Designing a nanobody against the thioesterase THEM4

The target is acyl-coenzyme A thioesterase THEM4, from the Terrabacteria group: MIYKVLKKQNNSEMCFVCGIHNESGLNTSYYELENNQLIGVFKGHDVHQSYPERMHGGIVTALLDETIGRAVQTLDENIWGVTVEITVRFVKPVPLDQVLYTVGYVTNMRSRMFEGEGYVCNTDKEILATAKAKYFIQHVDKIVSDIDFVREQWIYVDDAKDSEVKSFDLPK

The starting nanobody, numbered sequentially rather than by an antibody scheme: QVQLQESGGGLVQPGGSLRLSCAASGTNPDLYAAGWYRQAPGKERELVASIRLDDKKYYAESVEGRFTISRDNVKNTLYLQMNSLKPEDTAMYYCRDFVKDSWGQGTQVTVSS

Modelled complex:
Amino acid sequence: MIYKVLKKQNNSEMCFVCGIHNESGLNTSYYELENNQLIGVFKGHDVHQSYPERMHGGIVTALLDETIGRAVQTLDENIWGVTVEITVRFVKPVPLDQVLYTVGYVTNMRSRMFEGEGYVCNTDKEILATAKAKYFIQHVDKIVSDIDFVREQWIYVDDAKDSEVKSFDLPK
Amino acid sequence: QVQLQESGGGLVQPGGSLRLSCAASGTNPDLYAAGWYRQAPGKERELVASIRLDDKKYYAESVEGRFTISRDNVKNTLYLQMNSLKPEDTAMYYCRDFVKDSWGQGTQVTVSS
């Protein structure tokens, strides 16, 4: 299914998943889609392996945790999630050195918590891993002690790498 | 968890107005994020307008300034006020709940002389 991009979310400075200056991180770019899904575009490298040519399952988990937690911002930009639990099913090896997608969306909203689901897929729409997760709802000023410094790093926004991104074709 | 029922479609002359309603019912009728889609004959379904939990709204460029989305959280009802209607607005209009991934059955809007 083809979904239009509505906006690009900010990256951060040093987050393992989305930090633009974390040399060990995934440097994931996040886009909000017209159907209230969030897509992350990423590429793993040898530093992320568990075995040659495959990403460590713990890193796949970190990616899905960040992706599903960020998806609440498709509903309200000022709500962040603090992870309560995540369950990951590894369907196929997640390869290194190729562009992959991670997708997340909110499936249930409560006053203090939200639930979400997500998956990792390749550009051929093959699902490689899935997750279900639960988060406490928090505002960003309650998570960090230096909100002005974090907001300056958090508001860093850039275009997609070499091209304007307008849509994605996803398995769901 | 949710059932969505659209109403308020019909035949209207160019320049006229209609107000669409989408009533949510069931065990989880809250409309946290919802929107209106339309599908003209031989066209793909397109997003027309949406509203988020924080009340931020999106409008397709073709309807901006003419259509207004709103939500009544007491009635669990989504609205689309359509003003200055054009023949190009003729379509089946669908309500969608994004969180519960649910669709209504649609209501026809026809704009012709």
């Amino acid at each position: 299914m083809i979904y239009k991009v509505l906006k690009k979310q900010n990256n951060s400075e040093m987050c393992f998943v989305c930090g633009i200056h974390n040399e060990s991180g995934l440097n994931t770019s996040y886009y909000e889609l017209e159907n209230n899904q969030l897509i992350g575009v990423f590429k793993g490298h040898d530093v992320h392996q568990s075995y040659p040519e495959r990403m460590h399952g713990g890193i796949v988990t970190a990616l899905l945790d960040e992706t599903i937690g960020r998806a609440v911002q498709t509903l309200d930009e000022n709500i962040w999630g603090v992870t309560v639990e995540i369950t990951v099913r590894f369907v196929k090896p997640v390869p290194l050195d190729q562009v992959l997608y991670t997708v997340g969306y909110v499936t249930n909203m409560r006053s203090r918590m939200f639930e979400g689901e997500g998956y990792v897929c390749n550009t051929d729409k093959e699902i490689l891993a899935t997750a279900k997760a639960k988060y406490f709802i928090q505002h960003v000023d309650k998570i960090v002690s230096d909100i002005d410094f974090v907001r300056e790093q958090w508001i860093y926004v850039d275009d997609a790498k070499d091209s304007e991104v307008k849509s994605f074709d996803l398995p769901k | 968890q949710v059932q969505l029922q659209e109403s308020g479609g019909g035949l209207v002359q160019p320049g006229g107005s209609l107000r669409l309603s989408c009533a949510a019912s069931g065990t989880n009728p809250d409309l946290y994020a919802a929107g209106w889609y339309r599908q003209a004959p031989g066209k793909e379904r397109e997003l027309v307008a949406s509203i988020r939990l924080d009340d931020k709204k999106y409008y397709a460029e073709s309807v901006e300034g003419r259509f207004t989305i709103s939500r009544d959280n007491v009635k669990n009802t989504l609205y689309l006020q359509m003003n200055s209607l054009k023949p190009e607005d003729t379509a089946m209009y669908y309500c969608r709940d994004f969180v519960k991934d649910s669709w209504g059955q649609g209501t026809q809007v026809t704009v012709s002389s």

Every structure here, and every gain, loss or lack of change, is a computed estimate rather than a measurement.

Step 1. Q: What happens when the nanobody takes D54V in CDR2 and F98I in CDR3? A: The pair is computed to be strongly unfavorable. In the starting design, D54 lies against the target's D76 and shares a backbone hydrogen bond with its L75, while F98 rests on the target's N35 and N36. The variant has no reliable predicted placement, so there are no new contacts to read, and neither mutation can be singled out.

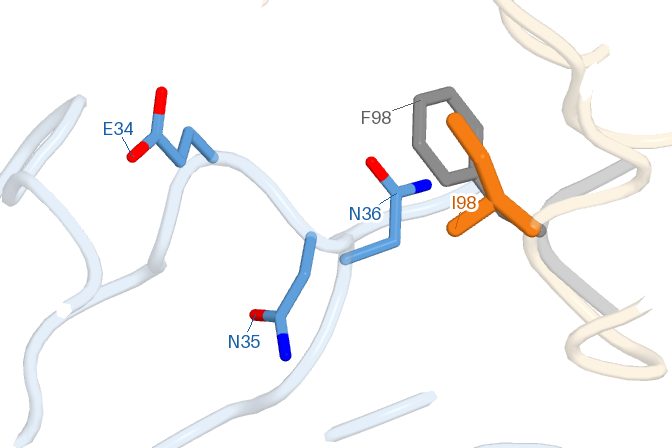
F98I beside the target's E34, N35 and N36, with the old side chain gray, the new one orange and target residues blue. The close-ups each come from a single predicted structure, whose polar contacts are dashed; the text follows the consensus of the predictions, so the two can differ.

Step 2. Q: How do L53R in CDR2 and F98Y in CDR3 compare with the starting design? A: They are computed to be unfavorable. R53 keeps the leucine's backbone hydrogen bond and side-chain contact with the target's L75, and adds a salt bridge to its D76. Y98 meets the target's N35 and N36 as phenylalanine does. The nanobody even gains hydrogen bonds elsewhere, so the contacts do not explain the decline.

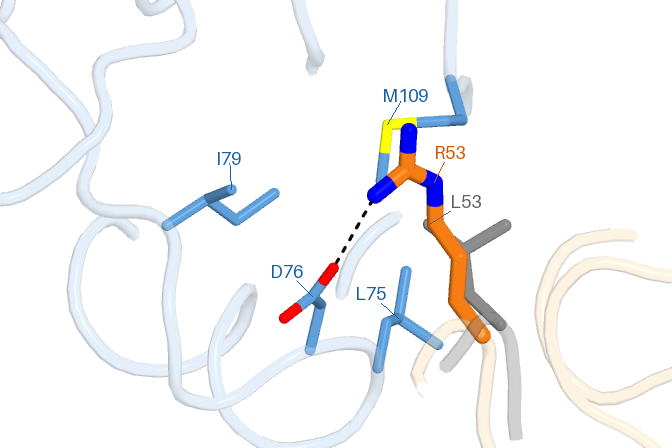
L53R among the target's L75, D76, I79 and M109.

Step 3. Q: What about A33H in CDR1 together with D54A? A: This combination is computed to be highly unfavorable. The nanobody's A33 only grazes the target's N36 and L75. Histidine may be too large for that space, or trimming D54 may remove useful contact with the target's D76. With no dependable model of the complex, both remain guesses.

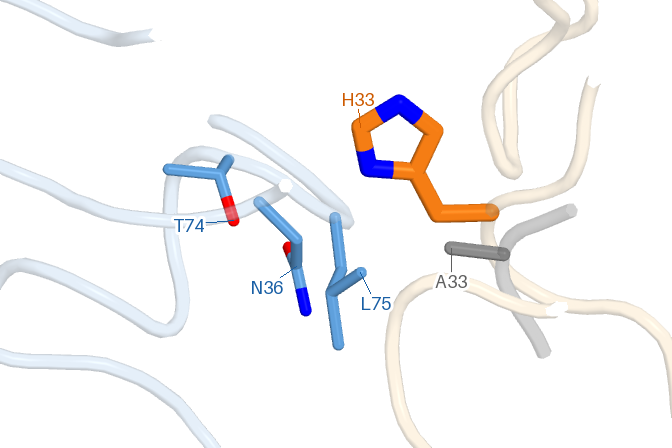
A33H near the target's N36, T74 and L75.

Step 4. Q: Within CDR2, what comes of R52K and D54T? A: The result is computed to be unfavorable. R52 lies along the target's helix at T74 and L75 and hydrogen-bonds to the backbone of Q73. K52 keeps the packing but trades that bond for a salt bridge with the target's E32, close to its like-charged K7. T54 still touches the target's D76 but loses the backbone bond to L75. The two lost bonds may outweigh the new charge pair.

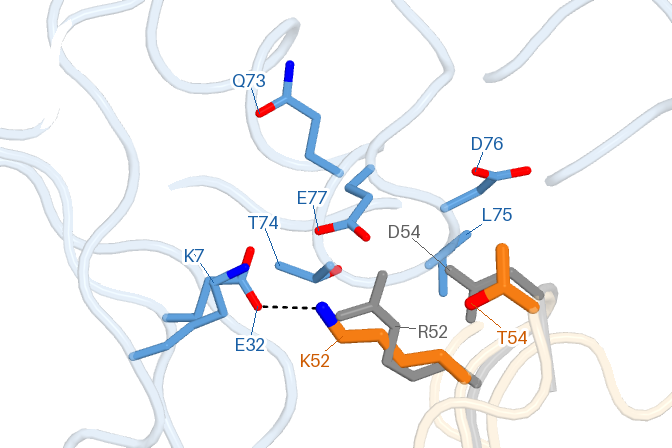
R52K and D54T with the target's K7, E32 and Q73 through E77.

Step 5. Q: How does CDR3 respond to F98M and V99F? A: The exchange is computed to be very unfavorable. V99 normally nestles among the target's helical L75 and strand residues V106, T107 and N108, next to F98 on N35 and N36. The variant cannot be placed with any certainty. A phenyl ring might overfill the valine's site, but the simultaneous loss of the ring at 98 clouds that reading.

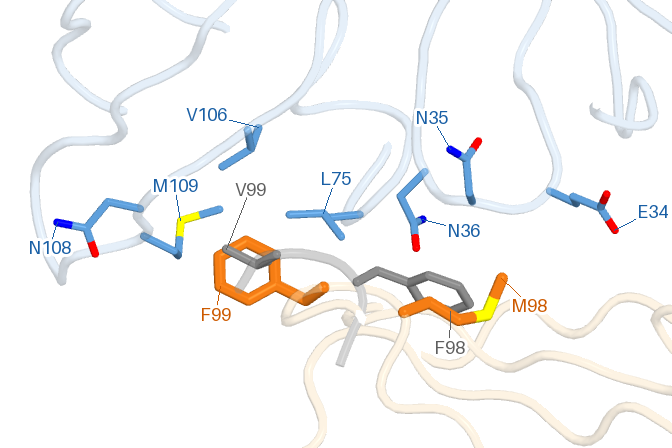
F98M and V99F with the target's E34 through N36, L75, V106, N108 and M109.

Step 6. Q: Suppose the nanobody takes Y32V in CDR1 along with D54Y? A: These mutations are computed to be strongly unfavorable. Y32 leans on the target's M109 and hydrogen-bonds to its backbone, which a valine side chain cannot do. Y54 brings a bulky ring to the position beside the target's D76. No trustworthy complex emerges, and either change could be responsible.

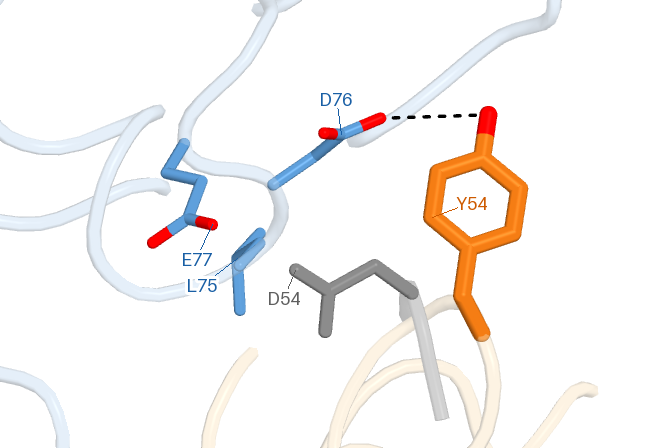
D54Y beside the target's L75, D76 and E77.

Step 7. Q: What do Y32W in CDR1 and K56R in CDR2 do? A: Together they are computed to be favorable, and both enter the running best. W32 stays on the target's M109, though without tyrosine's hydrogen bond. K56 has just a salt bridge to the target's E77, whereas R56 pairs with both E32 and E77, despite the nearby K7, and takes over from R52 the bond to the target's Q73 backbone. The nanobody's D54 also gains a bond to the E77 backbone. Arginine's broad, multi-donor tip plausibly suits this acidic patch, although the credit belongs to the pair.

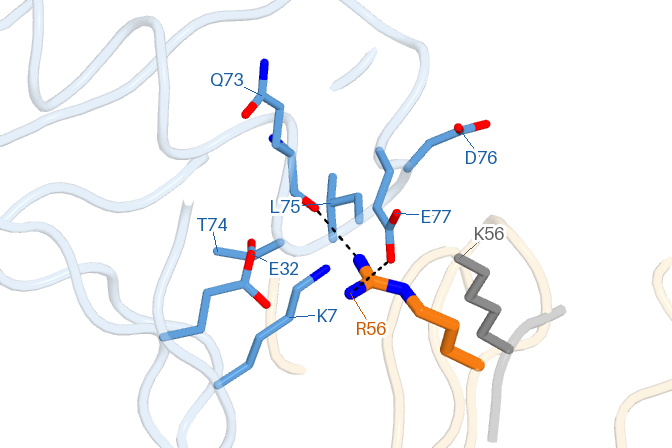
K56R with the target's K7, E32 and Q73 through E77.

Step 8. Q: On this running best, how do A33Q and D54H fare? A: They are computed to be sharply unfavorable. Glutamine adds bulk where A33 just brushes the target's N36 and L75. Histidine replaces an aspartate at a position that now hydrogen-bonds to the target's backbone at both L75 and E77. The predicted arrangement becomes unreliable, leaving the two effects inseparable.

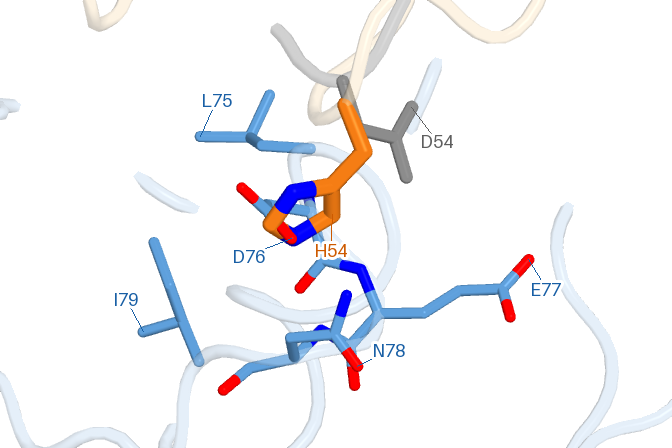
D54H, laid onto the earlier design's pose, with the target's L75 through I79.

Step 9. Q: What does R52T do alone? A: It is computed to be strongly unfavorable. In the running best, R52 forms a salt bridge with the target's E32, bonds to the backbone of T74, and lies against T74 and L75. Threonine retains only the L75 contact. The nanobody's R56 picks up the T74 bond, apparently without making up for the lost reach and charge.

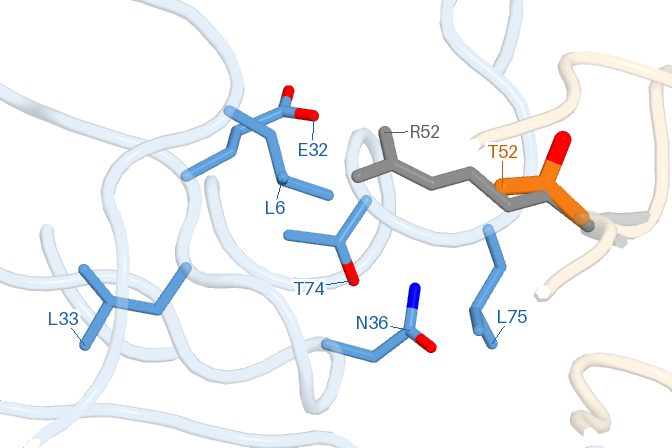
R52T with the target's L6, E32, L33, N36, T74 and L75.

Step 10. Q: And D54Y by itself? A: The lone mutation is computed to be highly unfavorable, and no convincing complex is found. D54 sits near two like charges, the target's D76 and E77, so removing its charge might seem helpful. Yet it also packs against D76 and bonds to the backbone on either side. A compact polar residue probably fits this turn in a way that tyrosine cannot.

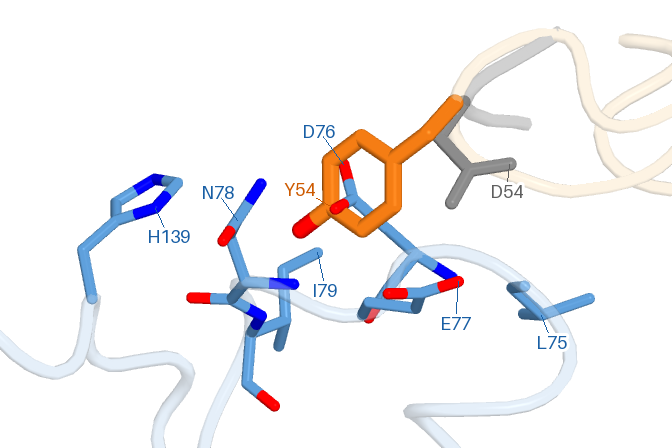
D54Y, laid onto the earlier design's pose, with the target's L75 through I79 and H139.

Step 11. Q: What follows from N28R in CDR1 and L53M in CDR2? A: The pair is computed to be favorable and joins the running best. N28 scarcely reaches the target's N108, but R28 hydrogen-bonds to it and to the M109 backbone, despite approaching the positive R110. M53 keeps the backbone bond to the target's L75 and spreads its packing from L75 to D76 and M109. The nanobody's R56 adds a bond to the target's T74 backbone. Longer, flexible side chains may cover more of this surface, though neither mutation is tested alone.

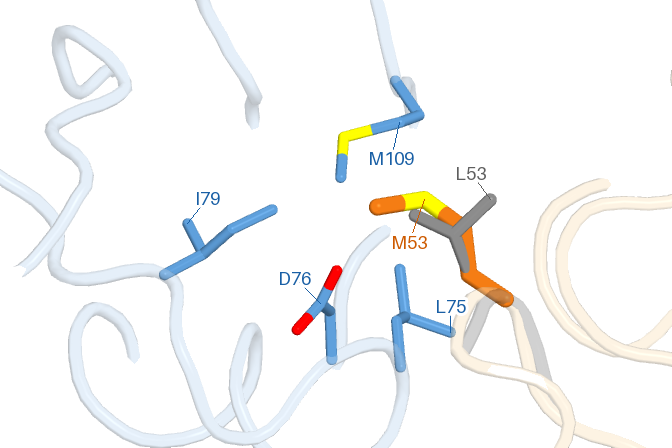
L53M among the target's L75, D76, I79 and M109.

Step 12. Q: What is the effect of K100Y in CDR3? A: It is computed to be favorable, so Y100 is carried forward. The lysine has no lasting contact with the target. Tyrosine lies against the target's N108 and hydrogen-bonds to both that residue and the M109 backbone, so a ring with a polar tip seems well matched to this strand. Nearby, the nanobody's W32 gains contact with the target's L75 and I79, while M53 gives up its packing on L75 and M109.

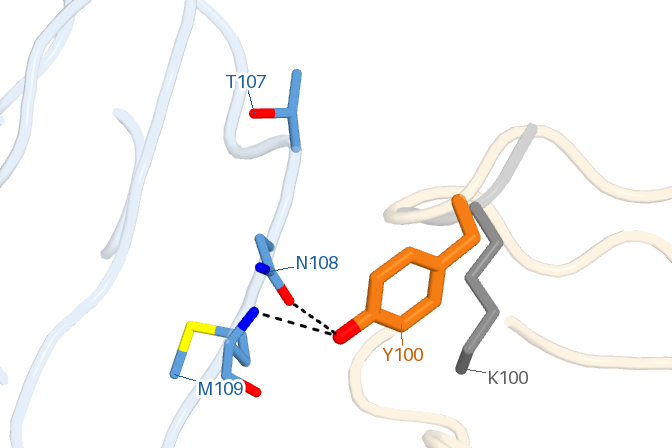
K100Y beside the target's T107, N108 and M109.

Step 13. Q: How does F98P compare with the running best? A: Proline here is computed to be very unfavorable. It touches the target's N36 but no longer N35. The neighboring V99 slips off the target's V106 and T107 toward M109, and the nanobody's W32 loses I79, although M53 regains some packing. This suggests that position 98 helps set the lie of CDR3 as well as making its own contacts.

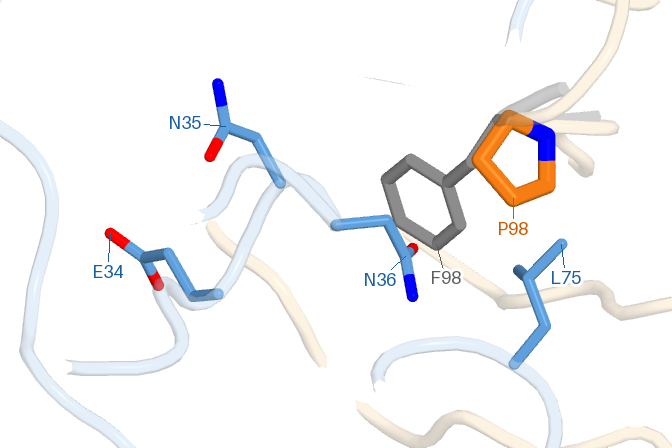
F98P with the target's E34, N35, N36 and L75.

Step 14. Q: What if the nanobody takes R52L? A: That is computed to be strongly unfavorable. By now R52 hydrogen-bonds to the target's N36 while resting on T74 and L75, and with leucine the complex has no well-defined placement. Leucine offers nonpolar surface but no side-chain donor. As with threonine, the inference is that this site needs a long side chain with a polar end.

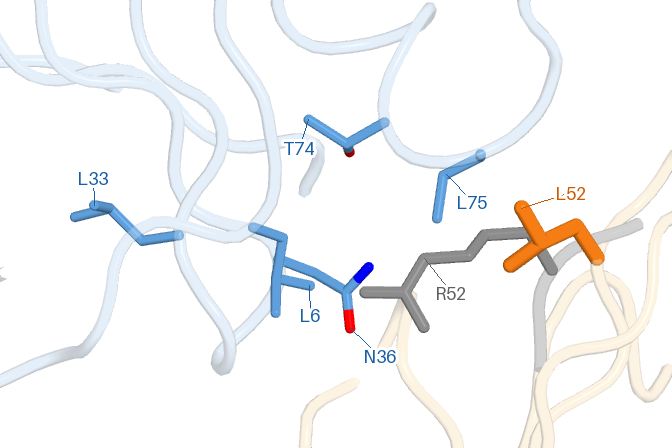
R52L with the target's L6, L33, N36, T74 and L75.

Step 15. Q: Where do M53Y and V99L lead? A: The outcome is computed to be sharply unfavorable. M53 contributes a backbone bond to the target's L75, and V99 fits among its L75, V106, T107 and N108. Both replacements are larger, so crowding around L75 is conceivable, but the model is too uncertain to show it.

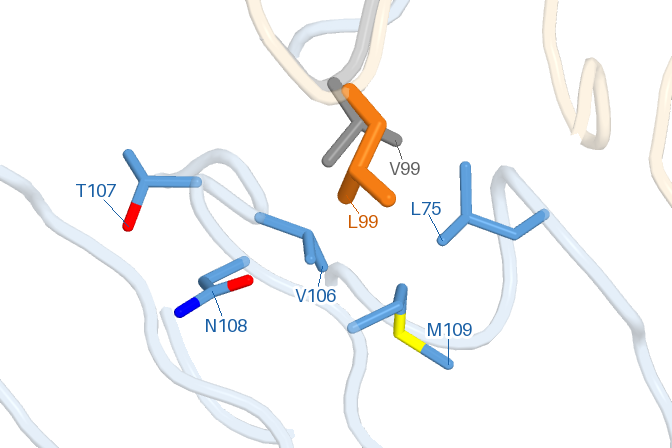
V99L, laid onto the earlier design's pose, with the target's L75 and V106 through M109.

Step 16. Q: What about leucine at both CDR3 positions, F98L and V99L? A: The double mutation is computed to be highly unfavorable. L98 keeps the target's N36 but loses N35, and L99 keeps V106 and T107 but loses L75 and N108. The nanobody's W32 also leaves the target's L75 and I79, and Y100 stops packing on N108, while M53 recovers some contact. Side-chain shape seems to matter here beyond hydrophobicity alone.

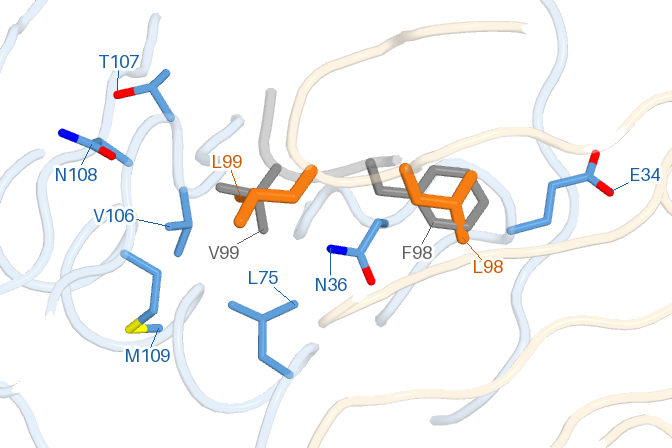
F98L and V99L with the target's E34, N36, L75 and V106 through M109.

Step 17. Q: What comes of R52K and R56K, which both keep their charge? A: They are computed to be unfavorable. K52 loses the bond to the target's N36 and instead reaches E32, E77 and the Q73 backbone. K56 retains E77 but loses E32 and the backbone bonds to Q73 and T74, and both lysines sit near the target's K7. Elsewhere, a few contacts appear, but the nanobody's W32 and F98 lose packing. Lysine's single amino group probably cannot sustain the network that the arginines form.

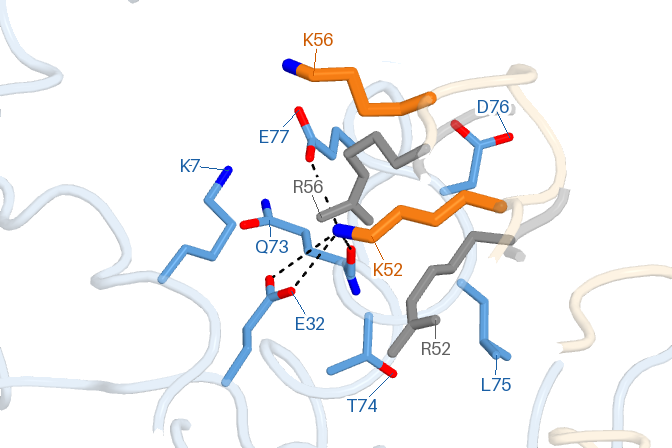
R52K and R56K with the target's K7, E32 and Q73 through E77.

The best design overall comes from step 12 and carries N28R, Y32W, L53M, K56R and K100Y. It is computed to be far more favorable than the start, with a confidently predicted interface. Its sequence is: QVQLQESGGGLVQPGGSLRLSCAASGTRPDLWAAGWYRQAPGKERELVASIRMDDRKYYAESVEGRFTISRDNVKNTLYLQMNSLKPEDTAMYYCRDFVYDSWGQGTQVTVSS

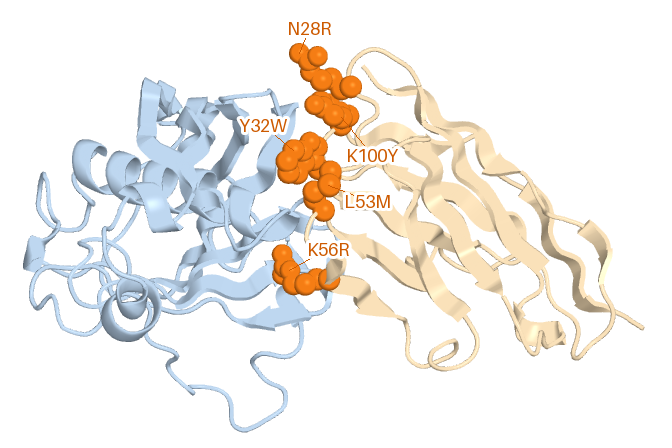
The whole final complex, with the target pale blue, the nanobody pale orange and side chains that differ from the start as orange spheres.

What does this target want from a binder? The predictions favor nonpolar packing around its L75, with a large aromatic, W32, covering L75, I79 and M109, and a compact V99 between L75 and V106 through N108. They favor F98 against the target's N35 and N36, and the ring and hydroxyl of Y100 at its N108 and M109.

In CDR2 they favor arginine at 52, bonding to the target's N36, and at 56, linking its E32 and E77 to the helix backbone. They also favor keeping D54 despite its acidic neighbors. M53 supplies a backbone bond to the target's L75, and the framework's L47 and CDR2's Y58 rest on the target's E34 and L6. The role of R28 is less clear, since it ends up merely near the target's R110.

The clearest things to avoid, each tested alone, are threonine or leucine at 52, tyrosine at 54 and proline at 98. Paired mutations also caution against enlarging A33 or V99, using lysine for the CDR2 arginines, and other replacements of D54 or F98. An added salt bridge or a removed like charge does not by itself ensure better predicted binding.